The target is a DUF4399 domain-containing protein from Pseudomonas.

Target sequence: MRSLRWCLLIWLALSAAALSAPRPTYCVLALSELTDGQALRANNGSFSVGVQIQPPLQATHRLRLLLDGQPYGPASETTRLHLLNIDRGEHSLAVQVLAADEVIQQSPTLRFTVLRVRKR

Starting antibody Fv, numbered sequentially along each chain: VH: QVQLVQSGAEVKKPGASVKVSCKAFGYTFTDAGIHWVRQAPGQGLEWVGWIDPEAGITRYAQKFQGRVTMTRDTSISTAYMELSRLRSDDTAVYYCARRLNPPKRAFDSWGQGTMVTVSS VL: DIQMTQSPSSVSASVGDRVTIACQASQYIQNYLNWYQQRPGKAPQLLIYAASKLQSGVPSRFSGSGSGTDFTLTINSLQPEDFATYYCQQSLLLPRTFGGGTKLEIK

Folding the sequences together gives this model.
Amino acid sequence: MRSLRWCLLIWLALSAAALSAPRPTYCVLALSELTDGQALRANNGSFSVGVQIQPPLQATHRLRLLLDGQPYGPASETTRLHLLNIDRGEHSLAVQVLAADEVIQQSPTLRFTVLRVRKR
Amino acid sequence: QVQLVQSGAEVKKPGASVKVSCKAFGYTFTDAGIHWVRQAPGQGLEWVGWIDPEAGITRYAQKFQGRVTMTRDTSISTAYMELSRLRSDDTAVYYCARRLNPPKRAFDSWGQGTMVTVSS
Amino acid sequence: DIQMTQSPSSVSASVGDRVTIACQASQYIQNYLNWYQQRPGKAPQLLIYAASKLQSGVPSRFSGSGSGTDFTLTINSLQPEDFATYYCQQSLLLPRTFGGGTKLEIK
Repeated sequence: MRSLRWCLLIWLALSAAALSAPRPTYCVLALSELTDGQALRANNGSFSVGVQIQPPLQATHRLRLLLDGQPYGPASETTRLHLLNIDRGEHSLAVQVLAADEVIQQSPTLRFTVLRVRKR
Repeated sequence: QVQLVQSGAEVKKPGASVKVSCKAFGYTFTDAGIHWVRQAPGQGLEWVGWIDPEAGITRYAQKFQGRVTMTRDTSISTAYMELSRLRSDDTAVYYCARRLNPPKRAFDSWGQGTMVTVSS
Repeated sequence: DIQMTQSPSSVSASVGDRVTIACQASQYIQNYLNWYQQRPGKAPQLLIYAASKLQSGVPSRFSGSGSGTDFTLTINSLQPEDFATYYCQQSLLLPRTFGGGTKLEIK
């Protein structure tokens, strides 16, 4: 019941219009350690992102990145996800929550740019 | 050839329950998710829920949460949908559908439909 | 939940006509968009998946296009058997959601 209490507190603080909307399984789901529009210098295109999630990820659920609209990497139990050798240029990133092989929730999509490493 | 065969039409009174079956032929039952979709007379398609036949994991549309239960019996390749506390606006044709494995995710095979009529 | 808006709600056309049906998603769904045909009294049948890929056995006069939030189903050279209702559906995530349908009536 901890997860229901947290989500109820957040929903009760919202407008009446929000009370008519379906309630998602996770009232917080967002990428962290990367901001929308960020330009980053990643050595060889490798970096990590965090996932803000409330209530905490359920034991039967998994997280998976969606890079440029495509599933990226394995489904993970952890809230820190890794990207390897991402090409320079503009990209989009989101995180999905999976129950078995179905997506049950997706975060907002971030746009970001991988910059050229200096000296080469 | 893939085929989904549903149980026959039901006439129920308000407050009763109905259990619709969906038997799968022509593929390995546990390899693909089963979704349930309903259609009230003269109306559009409405998603009711989903079951993963291998693990038994379910997800329901919020409006049916607490009134619908989806189960399966893998020994006879059959999925079930039970809807309780029936009311007149539950009158609809109920379809089961097989989802194509990711990444496709479309409903490529549908049962013939089961008419459920709720009247006093 | 992802809302799917389909237009028009109905259309009358003659055999041989070209018909276009639009579908809009309330958020970005990439190419996770399917089209179904439902003939009167029958279950829906898959026409197009992944926005533009034709399901096996579907005549080539059907085509799908679009990505992101705006999608189109086109029927070239309409045939009498194309009298049906057409639905778009997003398949990005649960709950699956459908457009309101487009009823195609043959003049």

Every structure and outcome here comes from computed predictions, not measurements.

Q: What does light-chain Q30→N do in CDR-L1?

A: Predicted binding is stronger, and this mutant becomes the working design. Both glutamine and asparagine rest against target G69 and hydrogen-bond to its backbone, so the contacts alone don't explain the gain. The shorter amide may give up less freedom to do the same job.

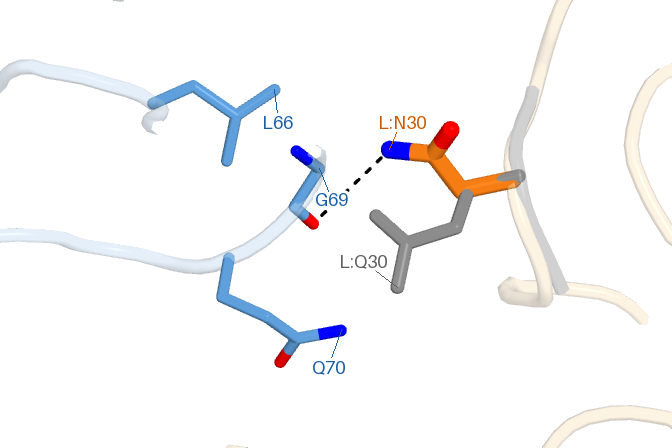
Light-chain Q30→N near target L66, G69 and Q70, with the old side chain gray, the new one orange and target residues blue. Throughout, dashed lines are the polar contacts of just the one model drawn; the discussion ignores those that don't recur across predictions.

Q: What about heavy-chain P53→A together with light-chain R96→H?

A: The modelled interface improves, and both substitutions are kept. In CDR-L3, histidine replaces arginine's salt bridge to target E102 with a hydrogen bond. Heavy-chain position 53, in CDR-H2, has no consistent target contact before or after. Elsewhere, light-chain Y32 gains a hydrogen bond to the backbone of target G69, while heavy-chain R99 loses its salt bridge to target D101. Neither substitution can be credited alone.

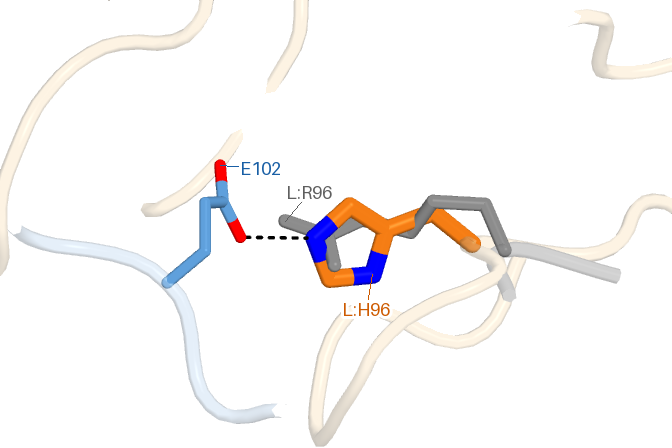
Light-chain R96→H beside target E102.

Q: How does heavy-chain R99→N fare in CDR-H3?

A: It underperforms badly in silico and is dropped. The arginine lies against target E102 and forms a salt bridge with it, whereas the mutant cannot be placed reliably on the target. A short, neutral asparagine probably lacks both the reach and the charge for this acidic spot.

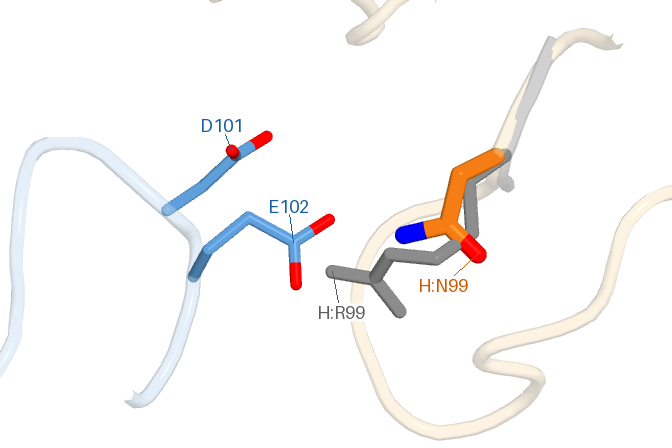
Heavy-chain R99→N, overlaid on the earlier design's pose, with target D101 and E102.

Q: What happens with heavy-chain P102→G, in the same loop?

A: The substitution is computed to be favorable and joins the working design. Proline has no lasting target contact at this stage, but glycine's backbone hydrogen-bonds to target D101, and heavy-chain N101 settles against that aspartate too. Removing proline's rigid ring plausibly lets the loop fit more closely.

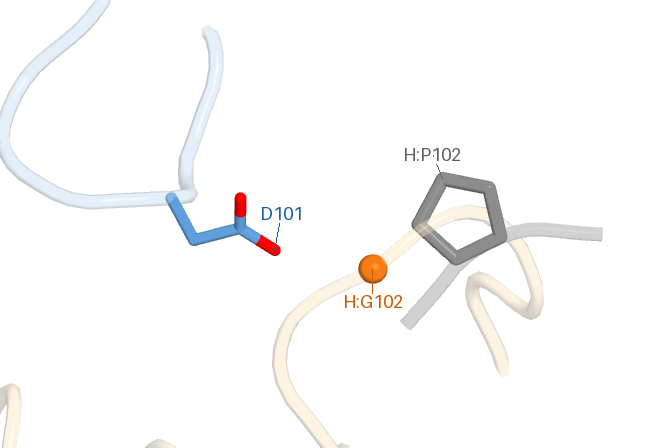
Heavy-chain P102→G beside target D101.

Q: What is the effect of heavy-chain H35→K in CDR-H1?

A: Predicted binding is much weaker, so histidine stays. Its hydrogen bond to target E102 becomes a salt bridge with lysine, but light-chain H96 loses its own hydrogen bond to that glutamate. With arginine already nearby, another long, positive side chain may upset the arrangement. A new salt bridge is not automatically a gain.

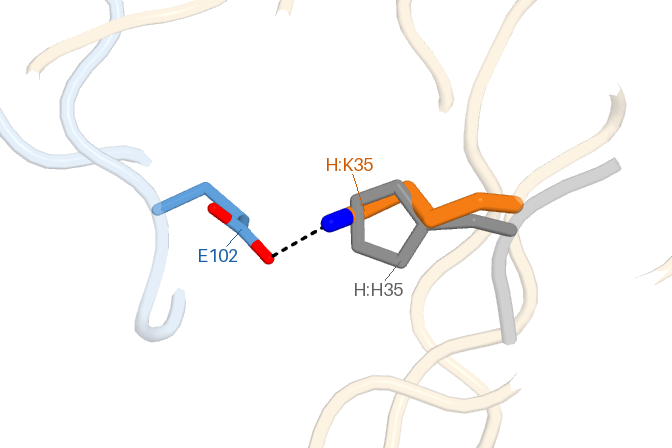
Heavy-chain H35→K beside target E102.

Q: How do heavy-chain D52→V and N101→H work out as a pair?

A: The modelled interface deteriorates sharply, and neither is kept. In the working design, heavy-chain D52 in CDR-H2 touches target A100, and heavy-chain N101 in CDR-H3 touches target D101. The mutant has no dependable binding geometry. Either substitution could disturb the fit around this target loop, and their effects can't be separated.

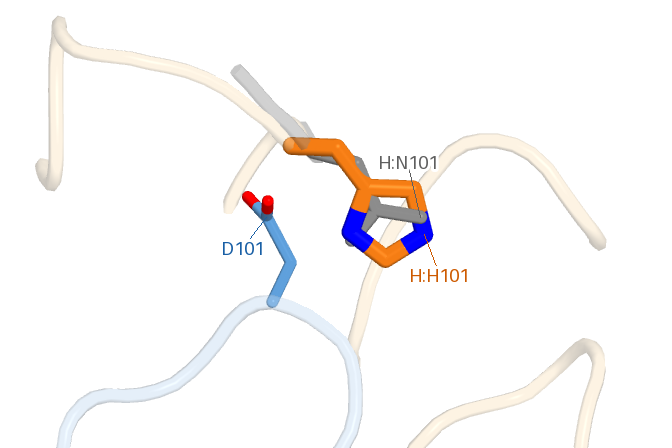
Heavy-chain N101→H, overlaid on the earlier design's pose, with target D101.

Q: What does heavy-chain R105→G do in CDR-H3?

A: It is predicted to be very harmful and is set aside. The arginine sits near the like-charged target R64, but also forms a salt bridge with target E102. With glycine, no convincing complex emerges. The attraction may outweigh the repulsion, though glycine could also loosen the loop.

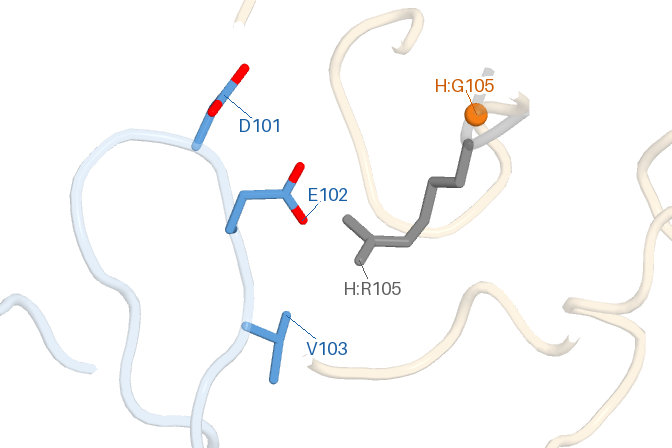
Heavy-chain R105→G with target D101, E102 and V103.

Q: And light-chain N31→Y, in CDR-L1?

A: Predicted binding is about the same, and the working design keeps asparagine. That residue only grazes target Q70, while tyrosine leans on it and adds a hydrogen bond. The extra contact brings no clear benefit, perhaps because water serves these polar groups about as well.

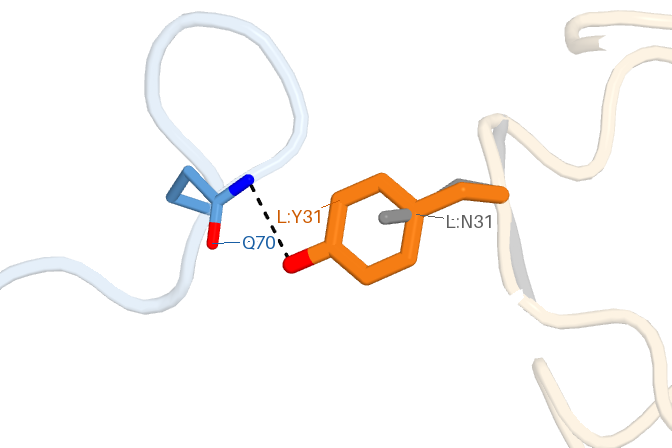
Light-chain N31→Y beside target Q70.

Q: How does heavy-chain R105→I compare with the working design?

A: It is computed to be strongly unfavorable, so arginine remains. Isoleucine cannot form the salt bridge to target E102, and the mutant's placement is uncertain. Since a bulky hydrophobic residue fares poorly just as glycine does, the likely need is for arginine's charge and reach.

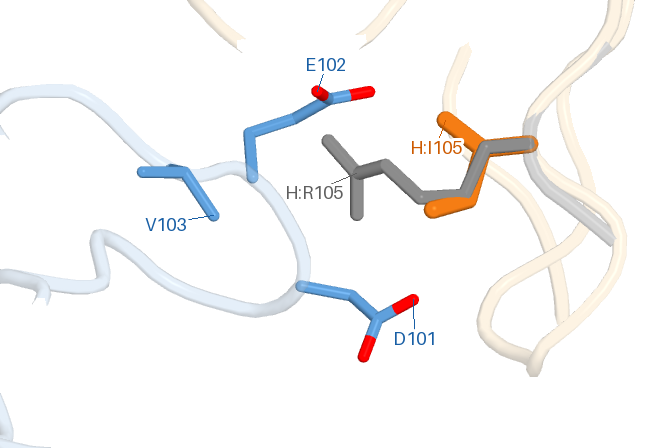
Heavy-chain R105→I, overlaid on the earlier design's pose, with target D101, E102 and V103.

Q: What comes of heavy-chain R59→F in CDR-H2?

A: It is predicted to be harmless but no better, and is not carried forward. Arginine hydrogen-bonds to target T25 and lies against target I104. Phenylalanine keeps only the latter contact, and light-chain Y32 also loses its hydrogen bond to target G69. Those polar contacts appear dispensable here.

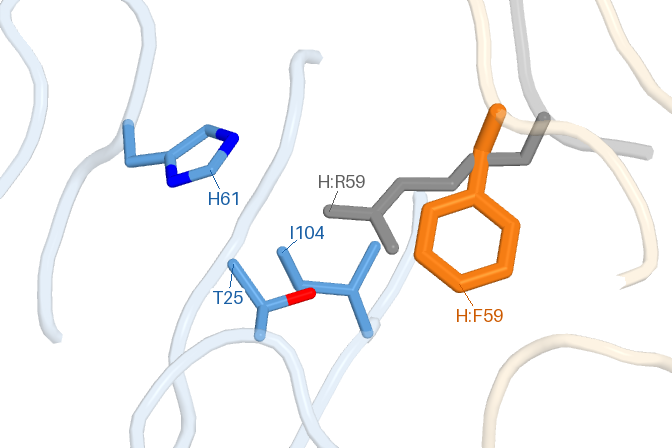
Heavy-chain R59→F with target T25, H61 and I104.

Q: What about a small side chain there, heavy-chain R59→S?

A: The mutant roughly ties with the working design in silico, so nothing changes. Serine holds on to neither target T25 nor I104, while heavy-chain R105 is no longer close to target R64. That relief might offset a loss, but the phenylalanine result suggests a simpler reading: this position contributes little.

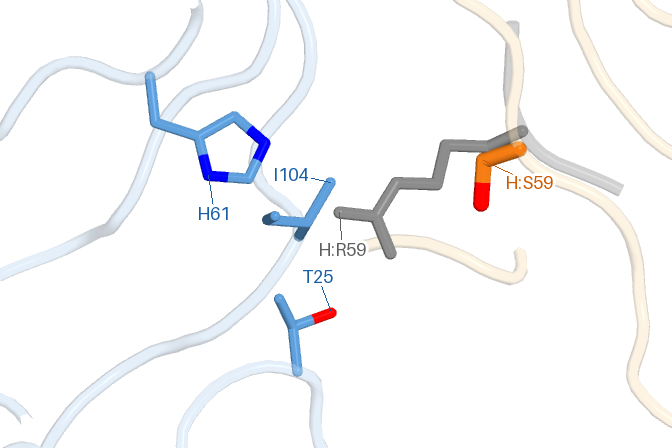
Heavy-chain R59→S with target T25, H61 and I104.

Q: How does heavy-chain W50→N play out in CDR-H2?

A: Predicted binding is far weaker, and tryptophan is retained. Its broad ring covers target A99, A100 and E102, while the asparagine mutant finds no trustworthy docking arrangement. A small polar amide presumably cannot replace that surface against the alanines.

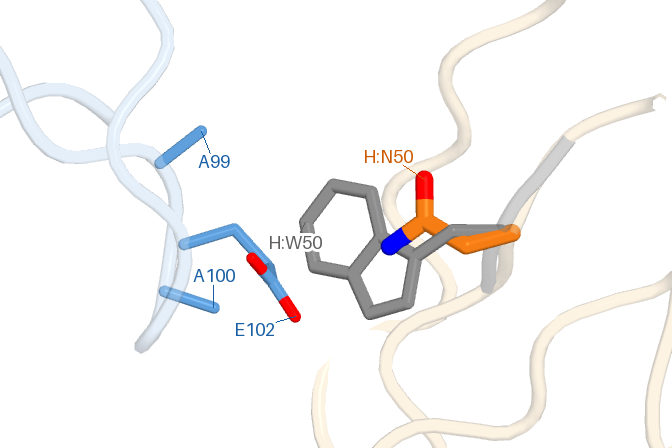
Heavy-chain W50→N, overlaid on the earlier design's pose, with target A99, A100 and E102.

Q: What if heavy-chain R59→T is combined with light-chain N30→D?

A: The pair underperforms by a wide margin in silico and is discarded. The original residues meet target T25 and I104 on the heavy-chain side and target G69 on the light-chain side, but the mutant's contacts are too uncertain to read. The tolerance of heavy-chain position 59 casts suspicion on the aspartate, which lacks asparagine's hydrogen-bond donor and brings negative charge near target D68. That remains an inference, as neither substitution is tested alone.

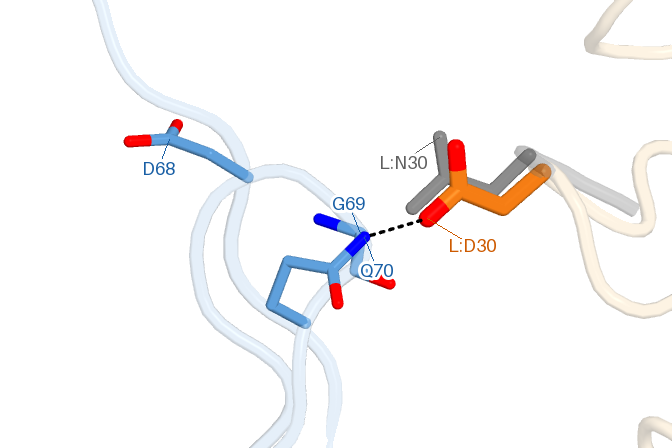
Light-chain N30→D with target D68, G69 and Q70.

Q: What does light-chain L93→Y do in CDR-L3?

A: The modelled interface deteriorates greatly, so leucine stays. Both residues sit against target V103, and tyrosine even adds a hydrogen bond to target Q96. The contacts don't account for the loss, though the larger ring may strain the surrounding fit.

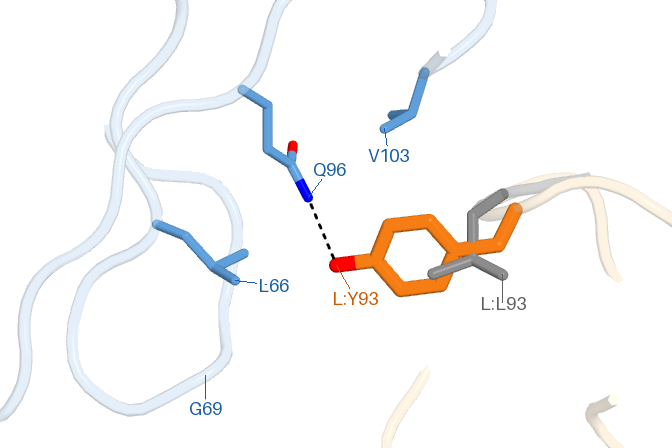
Light-chain L93→Y, with the old binder overlaid on the new pose, near target L66, G69, Q96 and V103.

Q: How does heavy-chain G102→N fare in CDR-H3?

A: It is computed to be neutral, and glycine is kept. Asparagine only brushes target R64 and P71, and glycine's backbone hydrogen bond to target D101 disappears. Meanwhile, heavy-chain N101 takes over from heavy-chain R99 in bonding to the backbone of target D101. The earlier gain at this position may therefore owe more to removing proline than to glycine itself.

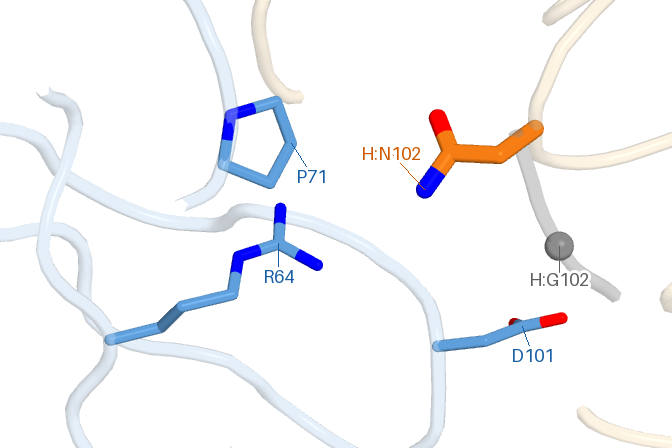
Heavy-chain G102→N with target R64, P71 and D101.

The best design overall carries heavy-chain P53→A and P102→G with light-chain Q30→N and R96→H. It far outperforms the start in silico, and its interface is predicted with moderate confidence.

Final sequence: VH: QVQLVQSGAEVKKPGASVKVSCKAFGYTFTDAGIHWVRQAPGQGLEWVGWIDAEAGITRYAQKFQGRVTMTRDTSISTAYMELSRLRSDDTAVYYCARRLNGPKRAFDSWGQGTMVTVSS VL: DIQMTQSPSSVSASVGDRVTIACQASQYINNYLNWYQQRPGKAPQLLIYAASKLQSGVPSRFSGSGSGTDFTLTINSLQPEDFATYYCQQSLLLPHTFGGGTKLEIK

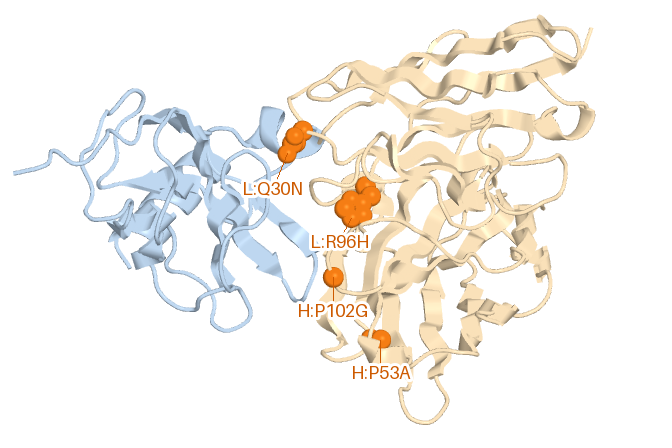
The whole final complex, with the target pale blue, the binder pale orange and side chains that differ from the start as orange spheres.

The predictions favor a binder built around the target stretch from A99 to V103, above all the acidic D101 and E102. They favor long, positive arginines at heavy-chain 99 and 105 for salt bridges, with histidines at heavy-chain 35 and light-chain 96 hydrogen-bonding to target E102, although the latter histidine arrives only as part of a pair. They also favor a broad aromatic at heavy-chain 50, leucine at light-chain 93 against target V103, and a short, neutral amide at light-chain 30 beside target G69. Light-chain L94, never varied, adds a backbone hydrogen bond to target V103.

Heavy-chain 102 does well in the models with glycine or asparagine in place of proline, and there is some latitude at heavy-chain 59 and light-chain 31. The predictions argue against losing either CDR-H3 arginine or the tryptophan, placing lysine at heavy-chain 35, or placing tyrosine at light-chain 93. With less certainty about the individual culprits, they also discourage aspartate at light-chain 30 and the pairing of valine at heavy-chain 52 with histidine at heavy-chain 101.